# Minibinder edits against a helix-turn-helix domain

The target was a helix-turn-helix conjugative transposon-like domain-containing protein from Bacillota.

Target sequence: MNEIIDLIHLAQRGDKQAEAELVKRYEPLINKYSRQNGILNEDCKQQLTIEFILAIRRFDLDRYVKAK

Starting binder: MKKKKTEYKRIIIEMAEEIAELYIRFKKALAKGEFPYDEESIMFEIAASALIRLMKREVKRGKKEGEKEEYKEWKKYIKYLEEILKEFIKLIEN

Folding the sequences together gives this model.
């Protein structure tokens, strides 16, 4: 089941709910690297979140679809 | 404010080092025939791509704002991450 591929496809077509779900899935990773000594760095979290959204939009799904 | 920026930069370098370690694990798994699931591979590629872009933007911003000494080590990390991503993509396509 390629649920993440479907979410990325929807997000690339402008589906804001799919985009939000993808961000939610990356949130543990983003929080892990945005935290310093137990304190969340809001600027880092904000910048990482933006870059993840942009990376989702640019992502080449065809590579993974064809490789199957 | 300056202390906060230094912590931000260190956090980004630590993320770059973790991505490099994750790539080493992916290579070992692939060599054993234990290919990572599509979701984990996709999430890794997106994370690496996002970090490379963030680091390049910060280097460019630092040049404009007279902070390029703050980012002098970042060129090495960016190059390394780009090589990791290229190698990862080749592994996925094979």
């Amino acid at each position: 089941m390629n649920e993440i591929i479907d979410l990325i496809h929807l997000a690339q077509r402008g589906d804001k709910q799919a985009e939000a779900e993808l961000v939610k899935r990356y949130e543990p990773l983003i929080n892990k690297y945005s935290r310093q000594n137990g304190i969340l760095n809001e600027d880092c979290k904000q910048q990482l979140t933006i870059e993840f959204i942009l990376a989702i939009r640019r992502f080449d799904l065809d590579r993974y679809v064809k490789a199957k | 404010m300056k202390k906060k920026k230094t912590e931000y930069k260190r956090i980004i370098i630590e993320m770059a080092e973790e991505i490099a370690e994750l790539y080493i694990r992916f290579k070992k798994a692939l060599a054993k025939g234990e290919f990572p699931y599509d979701e984990e591979s996709i999430m890794f590629e997106i994370a690496a791509s996002a970090l490379i872009r963030l680091m390049k933007r910060e280097v460019k911003r630092g040049k404009k704002e007279g902070e390029k000494e703050e980012y002098k080590e970042w060129k090495k990390y960016i190059k390394y991450l780009e090589e990791i991503l290229k190698e990862f993509i080749k592994l996925i396509e094979n």

All structures and outcomes here were computed, and none was measured in an assay.

## Step 1: Y8V/E18V/A47D/E93Y

These edits were predicted to impair binding severely, and the starting binder remained the working design. The variant could not be placed reliably, so its contacts were unknown. Beforehand, binder Y8 had grazed target C44 and Q47, E18 had bonded to target K32 and Y33, A47 had rested against target F52, and E93 against target R63. The damage could not be traced to one edit.

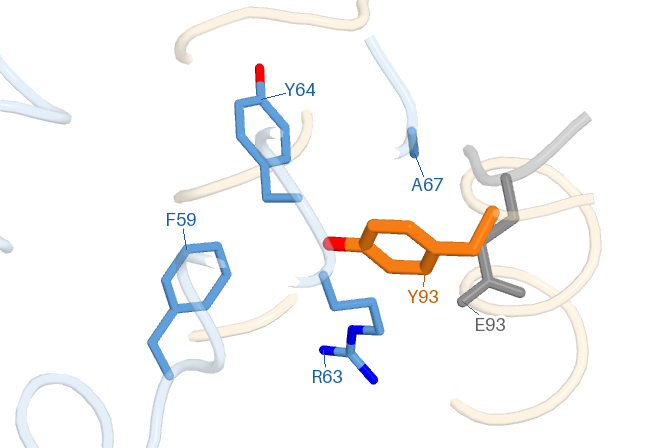
E93Y near target F59, R63, Y64 and A67, with the old side chain gray, the new one orange and target residues blue. Dashes in these pictures mark polar contacts in a single prediction; the text counts only contacts that most of the models share.

## Step 2: E14R/E45L

The modelled interface improved, and this pair entered the working design. On helix 1, E14 had only brushed target Q36, whereas arginine hydrogen-bonded to the backbone of target Y33 and R35. On helix 2, leucine gave up E45's salt bridge to target R63 and hydrogen bond to target Y64, and lay against target F59 and Y64. That aromatic patch may suit a nonpolar partner, though either edit could have supplied the gain.

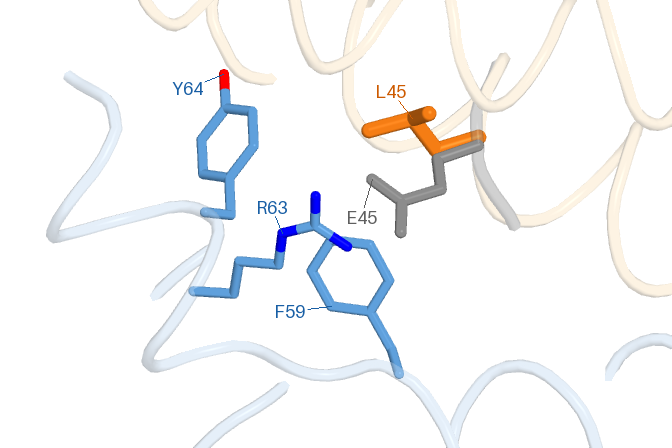
E45L with target F59, R63 and Y64.

## Step 3: E18D/S41P/L54F

This variant underperformed in silico and was dropped. Binder D18 kept the salt bridge to target K32, and F54 added target Q47 to leucine's contacts with L48 and E51. P41, however, nearly lost touch with target Y64. Proline lacks a backbone NH and may have disturbed the early part of helix 2.

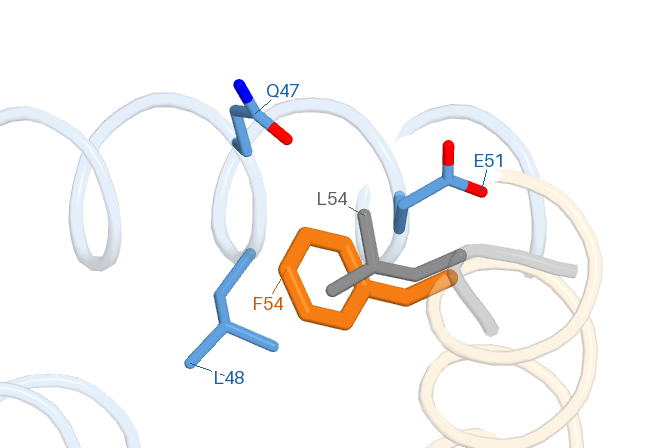
L54F with target Q47, L48 and E51.

## Step 4: S49M/I92V

The pair was expected to hurt binding and was not kept. Methionine on helix 2 reached target R58 and F59, where serine had hardly engaged. On helix 3, the shorter valine only skimmed target Y64, which isoleucine had leaned against. That loss may have outweighed the new contacts.

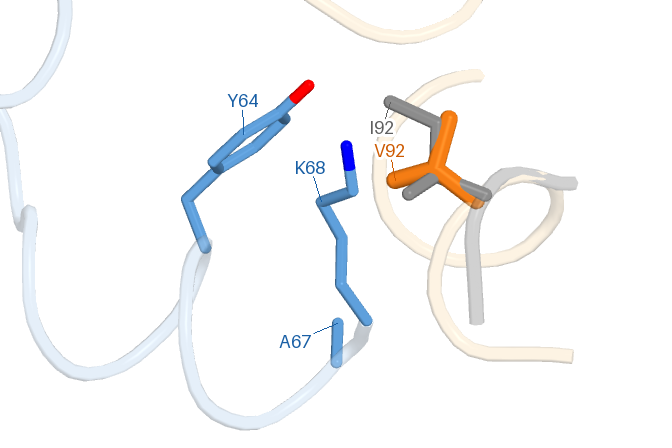
I92V with target Y64, A67 and K68.

## Step 5: I11A/S41A/S49M

These edits were predicted to improve binding and were carried forward. Binder M49 covered target A55, R58 and F59, this time with I92 intact. A41 kept serine's contact with target Y64, and alanine generally favors a helix. On helix 1, A11 surrendered isoleucine's contacts with target S34, Q36, N41 and C44 and just grazed Y33, so bulk there appeared dispensable.

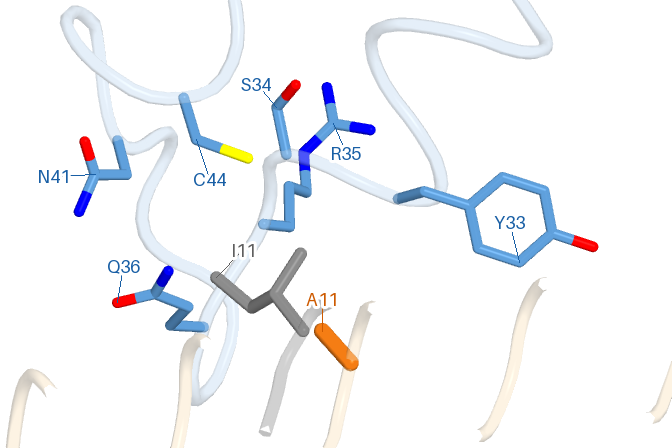
I11A with target Y33, S34, R35, Q36, N41 and C44.

## Step 6: E7I/A47S

The variant outperformed the working design in silico and replaced it. Early in helix 1, E7 had touched target Q36 and hydrogen-bonded to N37; isoleucine instead settled against target N41 and C44, perhaps making a snugger nonpolar fit. Binder S47 touched target F52 as alanine had. Elsewhere, binder K4 gained a salt bridge to target D43.

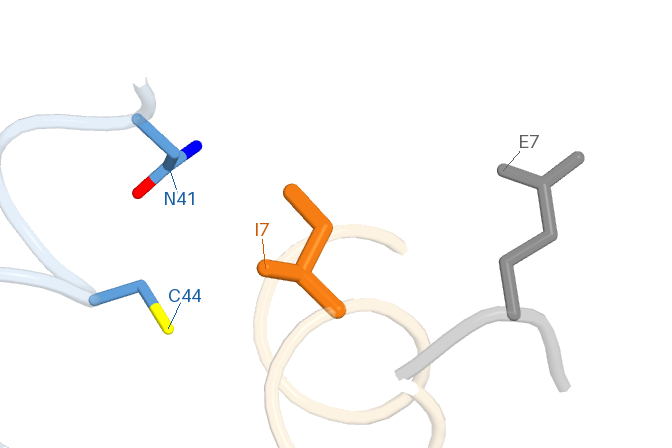
E7I with target N41 and C44, the old binder laid onto the new pose.

## Step 7: E18R/F35V/I42V

Predicted binding was essentially unchanged, and the working design stayed. Binder R18 still touched target Y33 but lost glutamate's bonds to it and to K32, suggesting these were not essential. In the binder's loop, V35 lost a marginal contact with target Y64. V42 let go of target I8 but held I4, F59 and Y64.

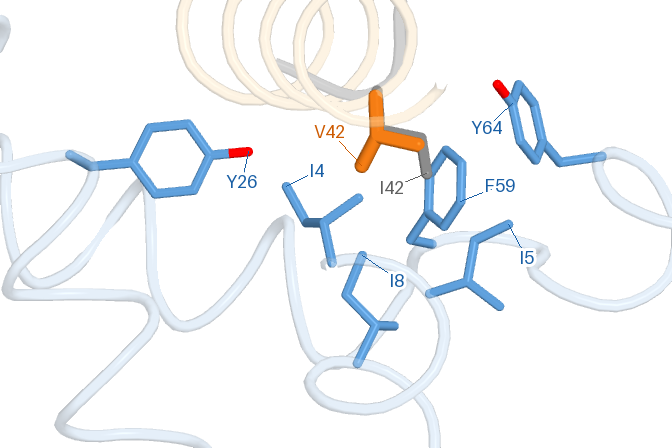
I42V with target I4, I5, I8, Y26, F59 and Y64.

## Step 8: R10K/S47E

The modelled interface held level, and neither edit was adopted. Lysine on helix 1 loosened arginine's contact with target Q36. Binder E47 reached beyond target F52 to L29 and Y33, hydrogen-bonding to the tyrosine. Position 47 could evidently accommodate a longer, acidic side chain, with no net benefit in this pairing.

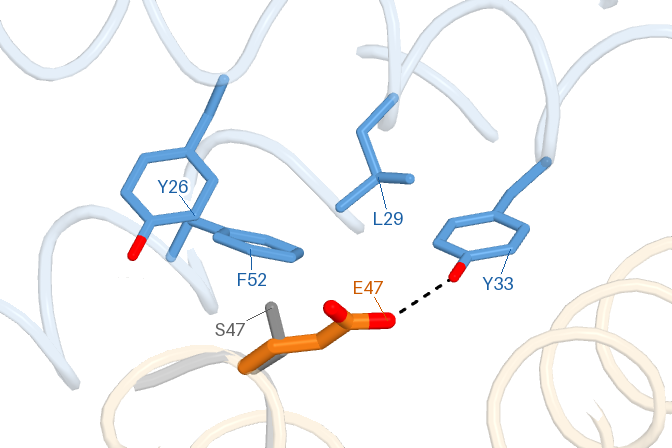
S47E with target Y26, L29, Y33 and F52.

## Step 9: Y8F/E18D/Y37A/E69K

This set was expected to help binding and became the working design. Binder F8 kept tyrosine's contacts with target C44 and Q47, and D18 kept glutamate's bonds to target K32 and Y33. Position 37 in the loop and position 69 on helix 3 had no lasting target contact before or after. The contacts did not explain the gain.

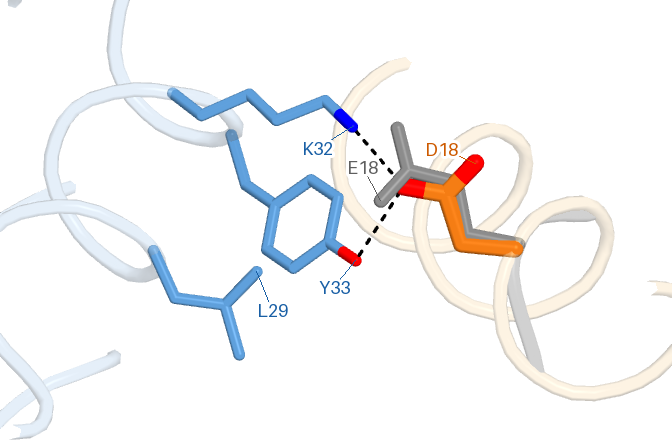
E18D with target L29, K32 and Y33.

## Step 10: L45E/M55E

The modelled interface deteriorated, so both edits were discarded. Binder E45 regained its salt bridge to target R63 and traded leucine's nonpolar contact with target Y64 for a hydrogen bond. Meanwhile, binder D38 lost its hydrogen bonds to target N2 and Y64. Position 55 on helix 2 stayed clear of the target.

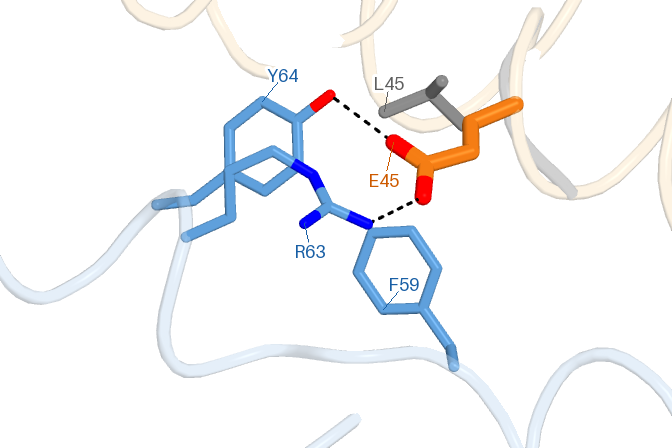
L45E with target F59, R63 and Y64.

## Step 11: I13L/L45E

These edits were predicted to impair binding and were set aside. Position 13 on helix 1 did not engage the target with either residue. Binder E45 again bonded to target R63 and Y64, while D38 lost its hydrogen bond to that tyrosine. Recurring with a different partner edit made L45E the likelier cause.

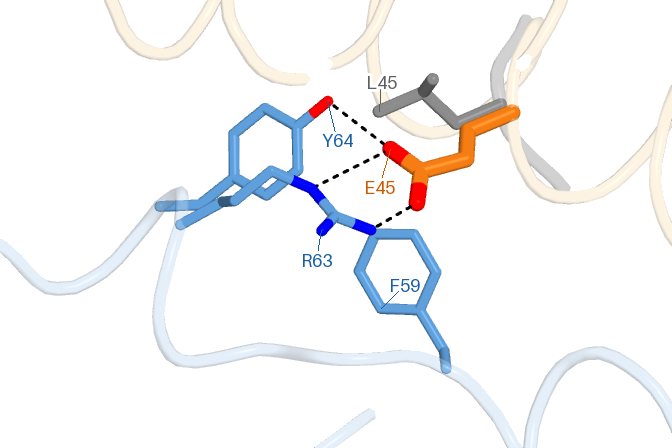
L45E beside target F59, R63 and Y64.

## Step 12: T6R/L45E/R57K/Y80K

The combination underperformed in silico, leaving the working design in place. Binder E45 made the same exchange of nonpolar for polar contacts. On helix 2, K57 kept the salt bridge to target E51 but lost arginine's hydrogen bond to target Q47, a possible further cost. Binder positions 6 and 80 remained off the interface.

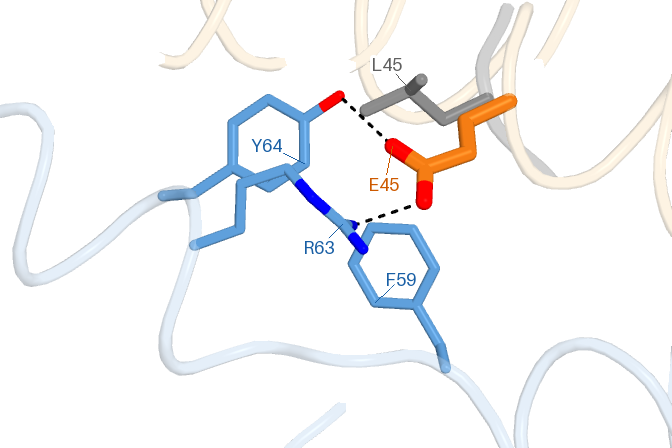
L45E near target F59, R63 and Y64.

## Step 13: A50E/R53K/E93Q

The modelled interface deteriorated sharply, and the edits were dropped. Binder A50 had sat against target E51 and F52. Glutamate there hydrogen-bonded to the F52 backbone but put a negative charge beside E51. Binder K53 lost arginine's salt bridge to target E51 while staying near the like-charged R58, and Q93 lost the bridge to target R63. Poorer charge pairing plausibly contributed.

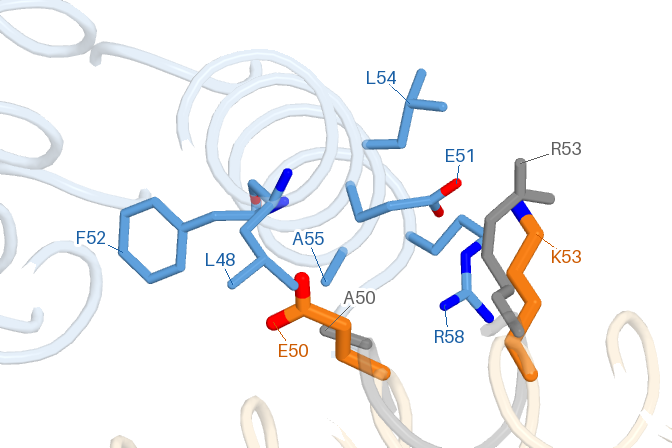
A50E and R53K with target L48, E51, F52, L54, A55 and R58.

## Step 14: I7T/L45Y/L54N

This trio was expected to hurt binding and was not retained. Of isoleucine's partners, target Q36, N41 and C44, binder T7 kept only N41. Y45 touched target F59 but no longer Y64, and N54 touched target E51 but no longer L48. Each edit made an aliphatic side chain more polar, and the reduced nonpolar contact probably mattered.

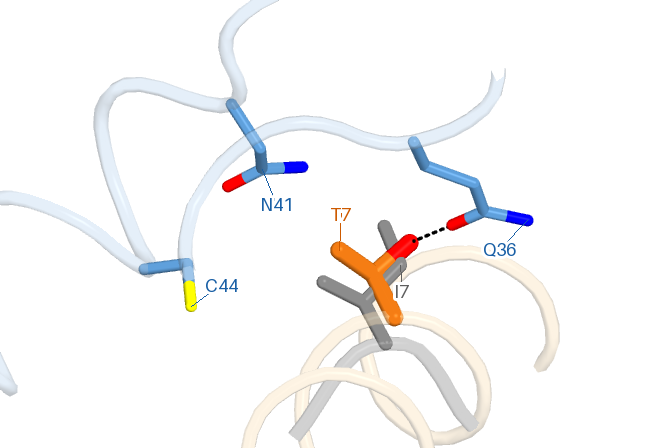
I7T with target Q36, N41 and C44.

## Step 15: L45E/K72R

The pair was predicted to impair binding, and the working design stood. Binder E45 bonded to target R63 and Y64, and D38 lost its hydrogen bonds to target N2 and Y64. Because K72R was a conservative helix 3 edit away from the interface, the result again pointed to position 45. Shedding water from a carboxylate beside aromatic rings may cost more than its bonds return.

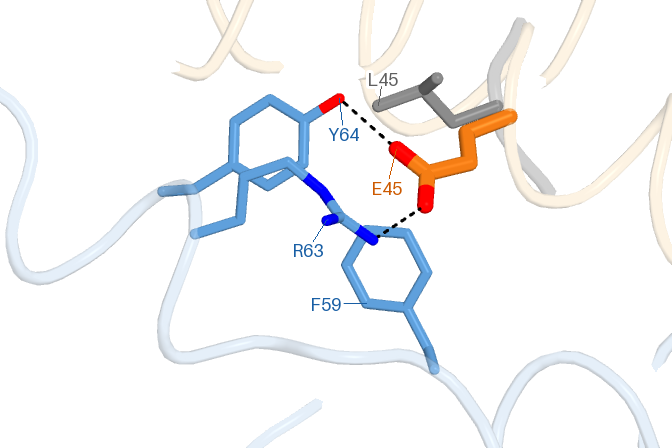
L45E alongside target F59, R63 and Y64.

## Step 16: L45E/F88H

This variant underperformed by a wide margin in silico and was discarded. Binder E45 behaved as before. On helix 3, F88 had made no persistent target contact, but histidine hydrogen-bonded to target Y64, while binder D38 lost its hold on that ring. The larger drop suggested an added cost from F88H, perhaps in the binder's own packing.

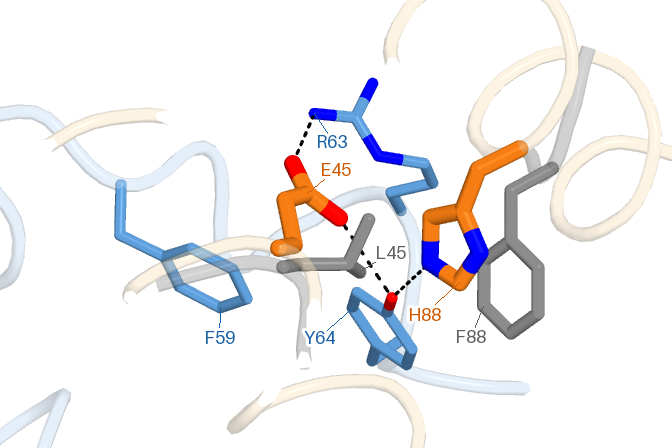
L45E and F88H with target F59, R63 and Y64.

## Step 17: R14P/D38R/E39A/I42L

These edits were expected to hurt binding badly, and none was kept. Binder P14 lost arginine's hydrogen bonds to the backbone of target K32 and R35 and probably strained helix 1. At the start of helix 2, R38 forfeited aspartate's salt bridge to target K68 and hydrogen bonds to N2 and Y64, and A39 lost the bridge to target R25. Binder L42 added contacts with target I5 and Y26, apparently too little to compensate.

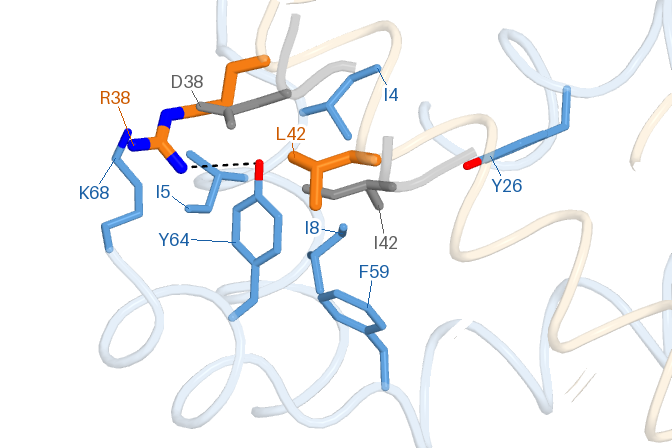
I42L and D38R with target I4, I5, I8, Y26, F59, Y64 and K68.

## Step 18: I7N/M43W

The modelled interface deteriorated, and the working design was retained. Binder N7 hydrogen-bonded to target Q36 but left N41 and C44, consistent with a preference for isoleucine there. On helix 2, W43 added target R25 to methionine's contacts with Y26 and L29, though its own effect could not be separated.

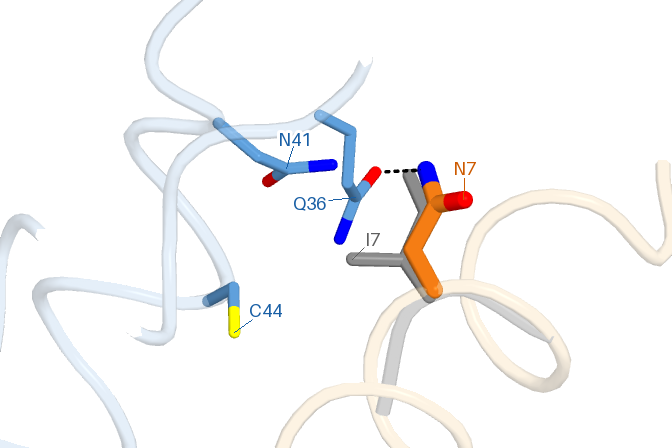
I7N with target Q36, N41 and C44.

## Final design

The best design came from step 9 and carried E7I/Y8F/I11A/E14R/E18D/Y37A/S41A/E45L/A47S/S49M/E69K. Its interface was confidently modelled, and it was predicted to bind far better than the starting binder.

Final binder: MKKKKTIFKRAIIRMAEDIAELYIRFKKALAKGEFPADEEAIMFLISAMALIRLMKREVKRGKKEGEKKEYKEWKKYIKYLEEILKEFIKLIEN

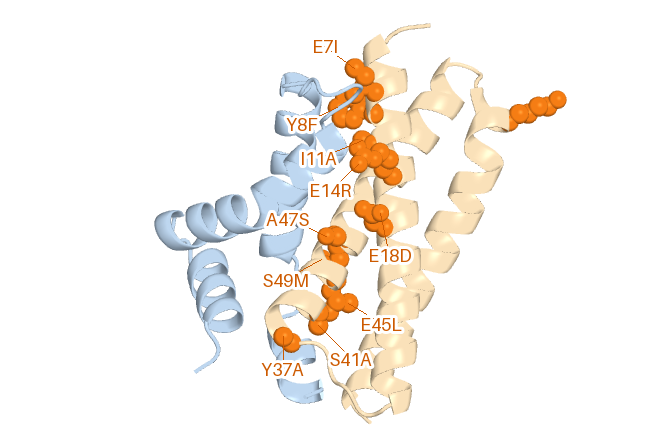
The final complex, with the target pale blue, the binder pale orange and side chains that differ from the start as orange spheres.

## What this target wants from a binder

Since edits always came in groups, single-position preferences were inferences. The predictions favored a nonpolar face on helix 2: binder I42, M43, L45, I46 and M49 across target I4, I8, Y26, L29, F52, F59 and Y64, with a small A50 and with L54 against target L48. Leucine at 45 had the best support, as every return to glutamate fared worse despite its salt bridge. Binder I7 against target N41 and C44, and I92 against target Y64, also appeared useful.

Around this face, the favored designs paired binder D38 and E39 with target K68 and R25, R53 and R57 with target E51, and E93 with target R63, while R14 reached the target's backbone. Binder positions 18 and 47 tolerated more variety.

The predictions argued against proline in the contacting helices, polar replacements at binder positions 7, 45, 54 and 88, an acid at 50, and removing the charges at 38 and 39. A new hydrogen bond or salt bridge was no guarantee of better predicted binding, especially where it displaced a nonpolar contact.